Mutating an antibody Fv against a cupin domain-containing protein

The target is a cupin domain-containing protein from Campylobacterales.

Target sequence: MNIFENLNIPKVGENFEALYEKDGILIERIISSDTPDIKEYSQPYDEWLVLLKGEATLEINHEMILLEVGDTKLIKKDTPHKVISTKKGTIWLCIHLKNR

Starting Fv, numbered sequentially along each chain (heavy residues are marked H:, light residues L:, and target residues have no prefix): VH: QVQLKQSGPGLVQPSQSLSITCTVSGFSSTGAGVHWVRQSPGKGLEWLGVIWSDDDKHYNTPFTSRLSINKDNSKSQVFFKMNSLQSNDTAIYYCARGADTGDRSFQYWGQGTLVTVSA VL: DILLTQSPVILSVSPGERVSFSCRASQSVSVALHWYQQRTNGSPRLLIKYAKKSVDGIPSRFSGSGSGTDFTLSINSVESEDIADYYCQQSFKYPFTFGAGTKLELK

The two are predicted to dock like this:
């Protein structure tokens, strides 16, 4: 599978596609519209992400962070975060480090 | 329906403390922070600090040594206290918040508290 | 601190004209830029949030555009009730900051 191919860019929000799930690890490809879902997330596990294409702005624990291609971020468990803005067709790789 | 009501106006002597209570009424989400902003002829609109629903706080740098923001969720109240007032602290003081969780704009404002620090 | 520079200091226009207010940030604030109106003796009133998002109860003649460092508030047909001071505010980075304002006058 090529992570830059067979894209399904949503009209609103984000599309999530599982690429791998085993042994408490989930790897997802996330494809964003230019109208991100304005919803606060807080996961009971750590998430690591990298932006592969496009541009995004996150709010993590009351601070805003601009992400460009190649930027990475570790979001620790129980940390409130949301997507504030994205360019249409932004591609993220997200790794969820679940404890079972 | 959301209202922010501030404690009344004050005349403050130099070196004294200012205390303002902001009472939030109406439907609220879990995440809207309460901010404090003052307005004076010399400095215009000046953001002073915030308390978020999870008690995370940020103060504007010049005020870190003399400003305290606290809250009581059971009463939907936020408390602003500033020590060691001087004449250049004369201003209208506002509490403000966004419409819902995570909104960092100020849709709702208190009525303002005119604080005059006598010379 | 992120400095917001508003221009011009004063706008004088006739009723029915289009007017634009400029706000420039000293560094990128992404879309975290908000616009307020303040009439004499009033509290600030939120007009536009997050650069271009509408606010309930605000007349549709108000619109916003921009991202990053350059932002514009527009009134497509000015009315006499629009006489006020207009401020931009960024919420991207602590401390949050306001511009010095633009005064709108009618000729």

All structures and binding effects described here are computed predictions, not measurements.

Trial 1 makes H:H58Y/L:V31I in the starting design, and the modelled interaction gets stronger. H:H58, in CDR-H2, only grazes E63, whereas tyrosine packs against H62 and E63 and hydrogen bonds to E63. In CDR-L1, L:V31 touches S85, and the larger isoleucine reaches I84 too. The added reach at these positions plausibly outweighs the loss of a hydrogen bond from the H:T101 backbone to K82, though neither mutation can be credited alone. Both are carried forward as the running best.

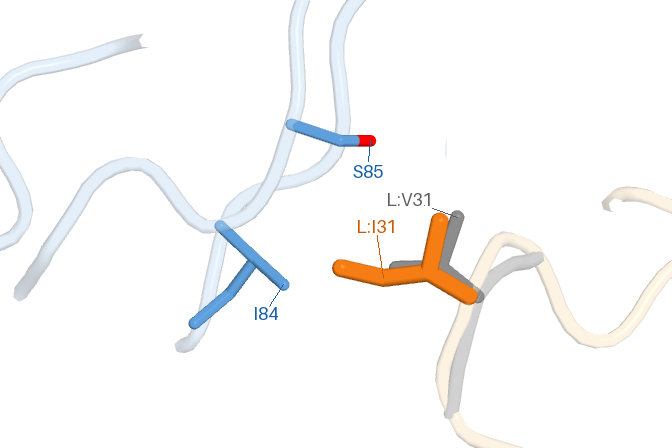
L:V31I beside I84 and S85, with the old side chain in gray, the new one in orange and target residues in blue. Each close-up shows one of several predicted models, with close polar atoms joined by dashes; a bond that most other predictions lack is treated as absent in the text.

Trial 2 tries H:T101D/H:R104V, both in CDR-H3, and is predicted to bind much worse than the running best. H:T101 hardly touches K82, but H:R104 forms a salt bridge with E59, hydrogen bonds to the H62 backbone and packs against E59 and M64. Valine has neither the charge nor the length for that role, which is the likelier cause. The model cannot place this variant reliably, so its new contacts are unknown.

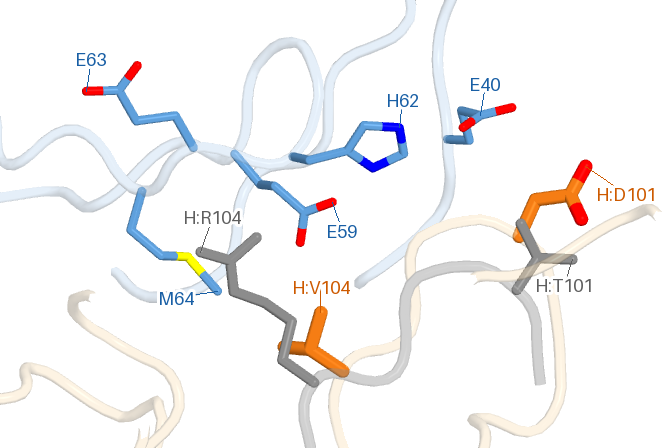
H:T101D and H:R104V with E40, E59, H62, E63 and M64.

Trial 3, H:G102Q/L:Y94R, is far less likely to bind, by the model, and has no dependable bound structure. H:G102 lies at the edge of contact with E59 and K82, where glutamine may crowd the site or alter CDR-H3. L:Y94, in CDR-L3, hydrogen bonds to the H62 backbone and packs against H62 and E63. Arginine might seem a good partner for acidic E63, but a flexible charged chain may be a poor substitute for a rigid ring.

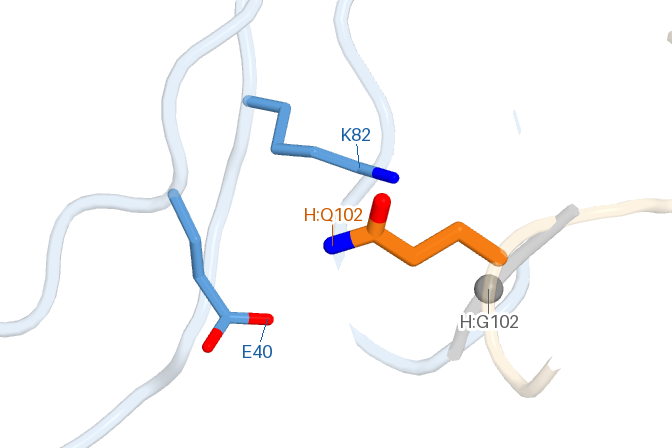
H:G102Q near E40 and K82.

Trial 4 introduces L:S30N/L:F92L, which is computed to be strongly unfavorable. L:S30, in CDR-L1, sits against T57 and hydrogen bonds to it, while L:F92, in CDR-L3, lies across M64, I65 and L66. Asparagine stays polar and leucine stays hydrophobic, but both change shape. With no trustworthy placement of the variant, one can only infer that matching the general chemical class is not enough for at least one of these positions.

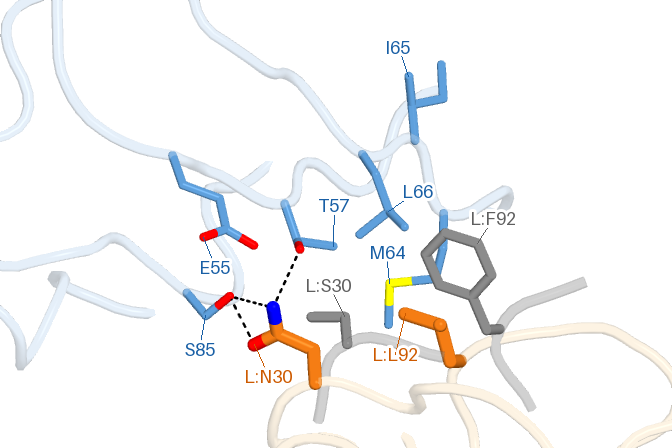
L:S30N and L:F92L with E55, T57, M64, I65, L66 and S85.

With H:D54V/L:F92I in trial 5, the modelled interaction gets much weaker and the binding geometry becomes uncertain. H:D54, in CDR-H2, touches H62 and hydrogen bonds to it, a bond that a valine side chain cannot make. Isoleucine, like leucine, lacks the broad face that L:F92 lays on the hydrophobic stretch from M64 to L66. Either loss could account for the result.

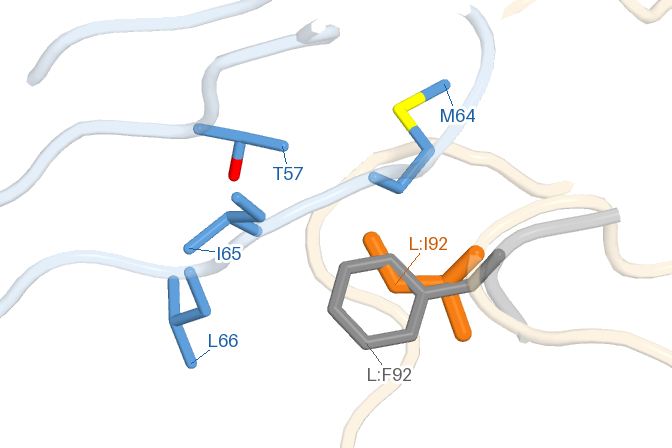
L:F92I beside T57, M64, I65 and L66.

Trial 6 pairs H:W52E/L:A32W and is predicted to bind far worse. H:W52, in CDR-H2, rests against H62, and glutamate replaces its large aromatic surface with a charge. L:A32, in CDR-L1, already touches M64 with just a methyl group, so tryptophan may simply not fit. The model settles on no convincing complex, leaving both explanations tentative.

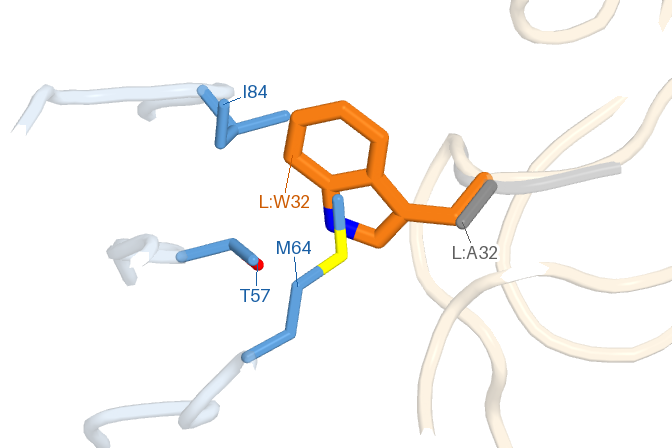
L:A32W near T57, M64 and I84, with the variant overlaid on the earlier design's pose.

In trial 7, H:G102A/L:S30V is computed to be highly unfavorable, and the Fv is not placed with any certainty. Valine removes the hydroxyl with which L:S30 can hydrogen bond to T57. Alanine adds little bulk near E59 and K82, but glycine permits backbone shapes that other residues resist. That could matter for both H:G102A and the earlier H:G102Q, although neither is tested alone.

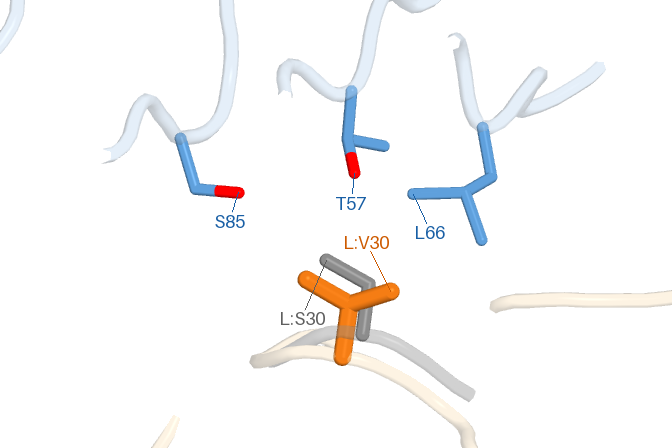
L:S30V beside T57, L66 and S85.

Trial 8 changes CDR-L1 with L:S28T/L:S30K, and the model finds the variant much less likely to bind. L:S28 only brushes L66, and threonine is a modest change. Putting a long, charged lysine where serine fits against T57 is the more probable cause, though the predicted arrangement is too uncertain to confirm this.

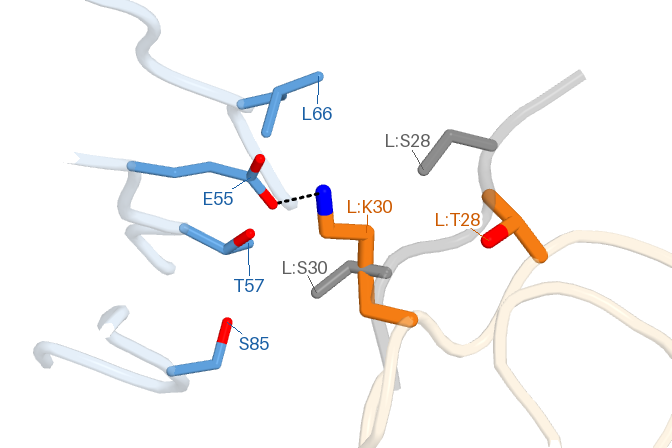
L:S28T and L:S30K with E55, T57, L66 and S85.

Trial 9 brings L:F92Q/L:Y94Q into CDR-L3, and the modelled interaction weakens sharply. The original rings together cover the target from H62 to L66. Glutamine can hydrogen bond, but it offers little hydrophobic surface and is more flexible. No reliable complex emerges, which is consistent with a need for at least one of these aromatic side chains.

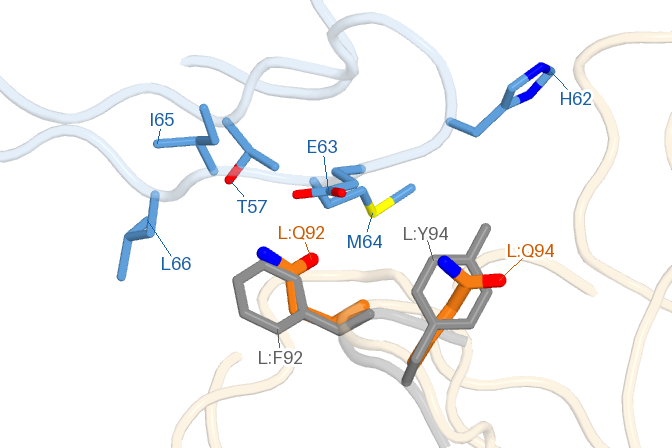
L:F92Q and L:Y94Q with T57 and H62 through L66, the variant superimposed on the earlier design's pose.

Trial 10, H:R104H/L:I31Q, is predicted to bind much worse, with no well-defined position on the target. Histidine is shorter than arginine and mostly uncharged at neutral pH, so it is unlikely to preserve the salt bridge to E59 while also reaching the H62 backbone. Glutamine meanwhile puts a polar group where L:I31 packs against I84 and S85, which may add to the cost.

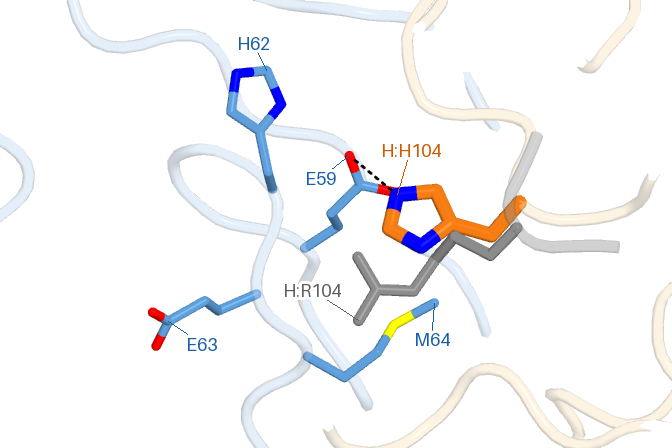
H:R104H with E59, H62, E63 and M64.

Trial 11 tests L:S28N/L:Y50R, which is computed to be unfavorable. L:N28 skims L66 just as the serine does. In CDR-L2, L:Y50 makes marginal contact with M64, and arginine trades this for an equally faint contact with I38. These small differences do not explain the decline.

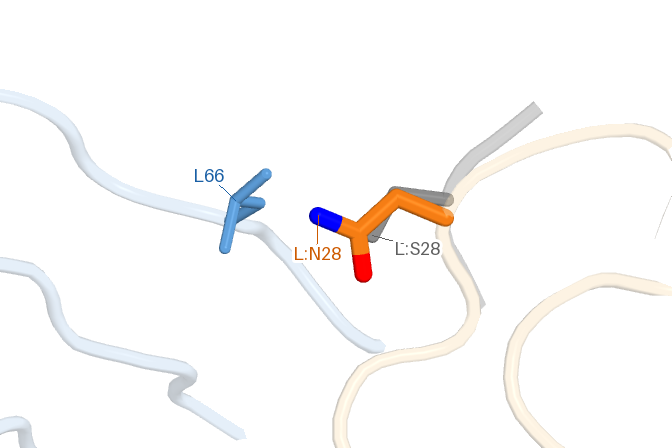
L:S28N near L66.

With H:D56E/H:Y58N in trial 12, the modelled interaction gets weaker. Both sit in CDR-H2. H:E56 packs against H62 as the aspartate does, but H:N58 makes no lasting contact with the target, giving up tyrosine's packing on H62 and E63 and its hydrogen bond to E63. This suggests that position 58 benefits from tyrosine's reach, in keeping with the faint contact of the original histidine.

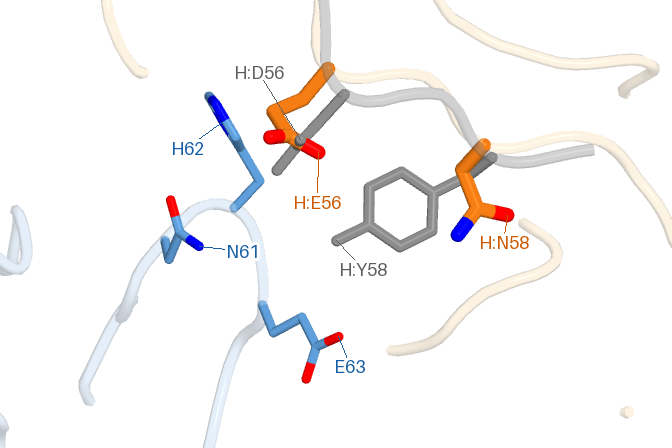
H:D56E and H:Y58N with N61, H62 and E63.

Trial 13 makes H:D56Q/H:Q107Y and is predicted to bind better. H:Q56 keeps the packing against H62 and adds a hydrogen bond to N61. Glutamate, of similar length, made no such bond, so the neutral amide, which can both donate and accept, may be what suits this spot. Position 107, in CDR-H3, has no stable target contact before or after, but an indirect contribution cannot be excluded. Both mutations join the running best.

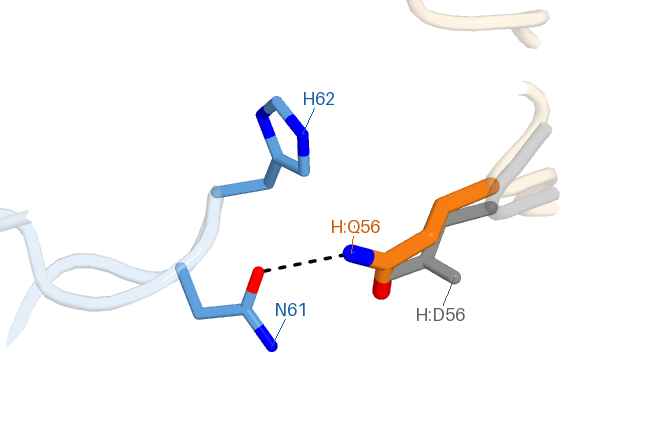
H:D56Q beside N61 and H62.

Trial 14, H:D54S/L:Y94S, is far less likely to bind than this new running best, by the model. H:D54 hydrogen bonds to H62, and L:Y94 to the backbone of the same residue. Serine has a hydroxyl, but it lacks aspartate's charge and falls well short of tyrosine's length. The hold on H62 probably suffers, although the complex is too poorly defined to show how.

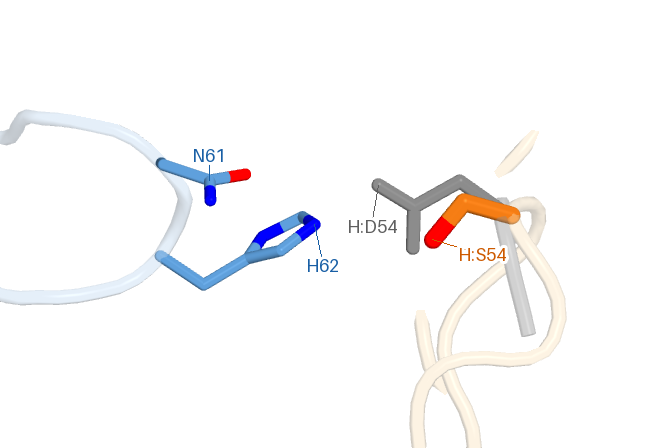
H:D54S near N61 and H62, with the variant laid over the earlier design's pose.

In trial 15, L:S30T/L:Y94N is computed to be strongly unfavorable. In the running best, L:S30 hydrogen bonds to both T57 and S85. Threonine keeps a hydroxyl, yet it loses these bonds and packs against L66 instead. L:N94 has no persistent target contact, so the bond to the H62 backbone disappears. Elsewhere, H:Y58 loses its hydrogen bond to E63 while L:Y50 gains packing on I84, which suggests that the interface shifts as a whole.

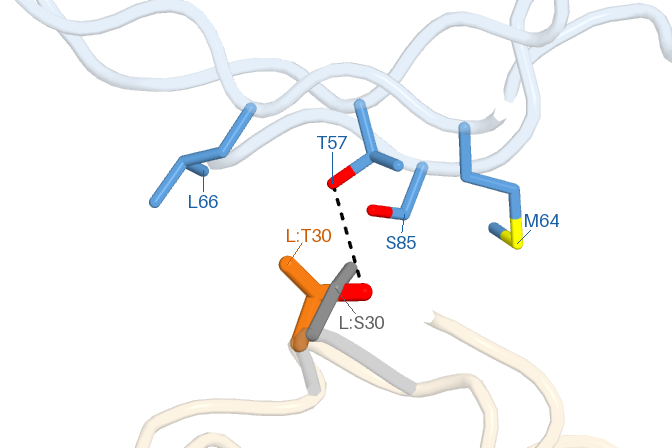
L:S30T with T57, M64, L66 and S85.

Trial 16 combines H:W52G/H:R104S, and the modelled interaction becomes far weaker, with no credible docking arrangement. Glycine removes the ring that packs against H62. Serine, like valine and histidine before it, is unlikely to replace arginine's salt bridge to E59 or its reach to the H62 backbone and M64. Both losses probably contribute.

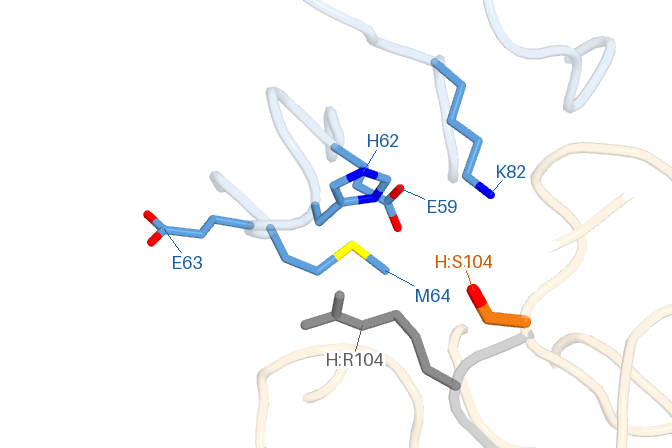
H:R104S with E59, H62, E63, M64 and K82.

The best design overall comes from trial 13 and carries H:D56Q/H:H58Y/H:Q107Y/L:V31I. It is predicted to bind far better than the starting Fv, although confidence in its modelled interface is only moderate.

Final sequence: VH: QVQLKQSGPGLVQPSQSLSITCTVSGFSSTGAGVHWVRQSPGKGLEWLGVIWSDDQKYYNTPFTSRLSINKDNSKSQVFFKMNSLQSNDTAIYYCARGADTGDRSFYYWGQGTLVTVSA VL: DILLTQSPVILSVSPGERVSFSCRASQSVSIALHWYQQRTNGSPRLLIKYAKKSVDGIPSRFSGSGSGTDFTLSINSVESEDIADYYCQQSFKYPFTFGAGTKLELK

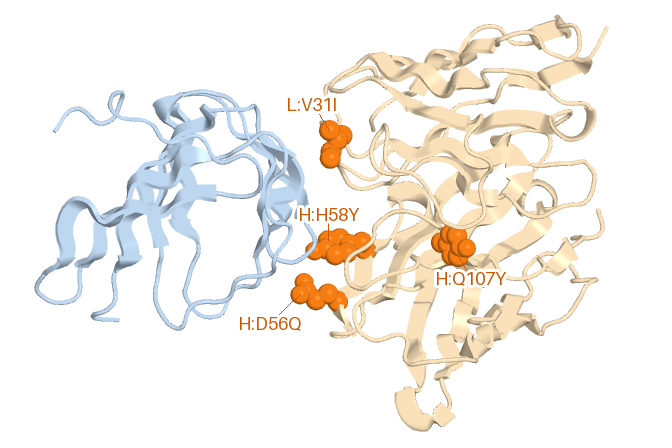
The whole final complex, with the target in pale blue, the Fv in pale orange and side chains that differ from the start as orange spheres.

The predictions favor a binder that surrounds the target's loop residue H62. That means an aromatic face at H:W52, a hydrogen-bonding carboxylate at H:D54, and long side chains at H:R104 and L:Y94 to reach its backbone, with the arginine also pairing with E59 and packing on M64. Around this core, they favor a neutral amide at H:Q56 for N61 and a tyrosine at H:Y58 for E63.

Along the neighboring strands, the predictions favor a broad hydrophobic ring at L:F92 over M64, I65 and L66, a small L:A32 against M64, and a hydrophobic L:I31 on I84 and S85. They also favor a compact serine at L:S30 for T57 and S85, since every variant replacing it is predicted to bind much worse, even the one with threonine.

By the model, the changes to avoid are removing the charge at H:R104, giving up the interface's aromatic rings, shortening or removing the polar groups that reach H62, and adding bulk at L:S30, L:A32 or H:G102. Because all mutations come in pairs, each preference is an inference. The predicted gains come from designs that keep the central contacts and extend the side chains beside them.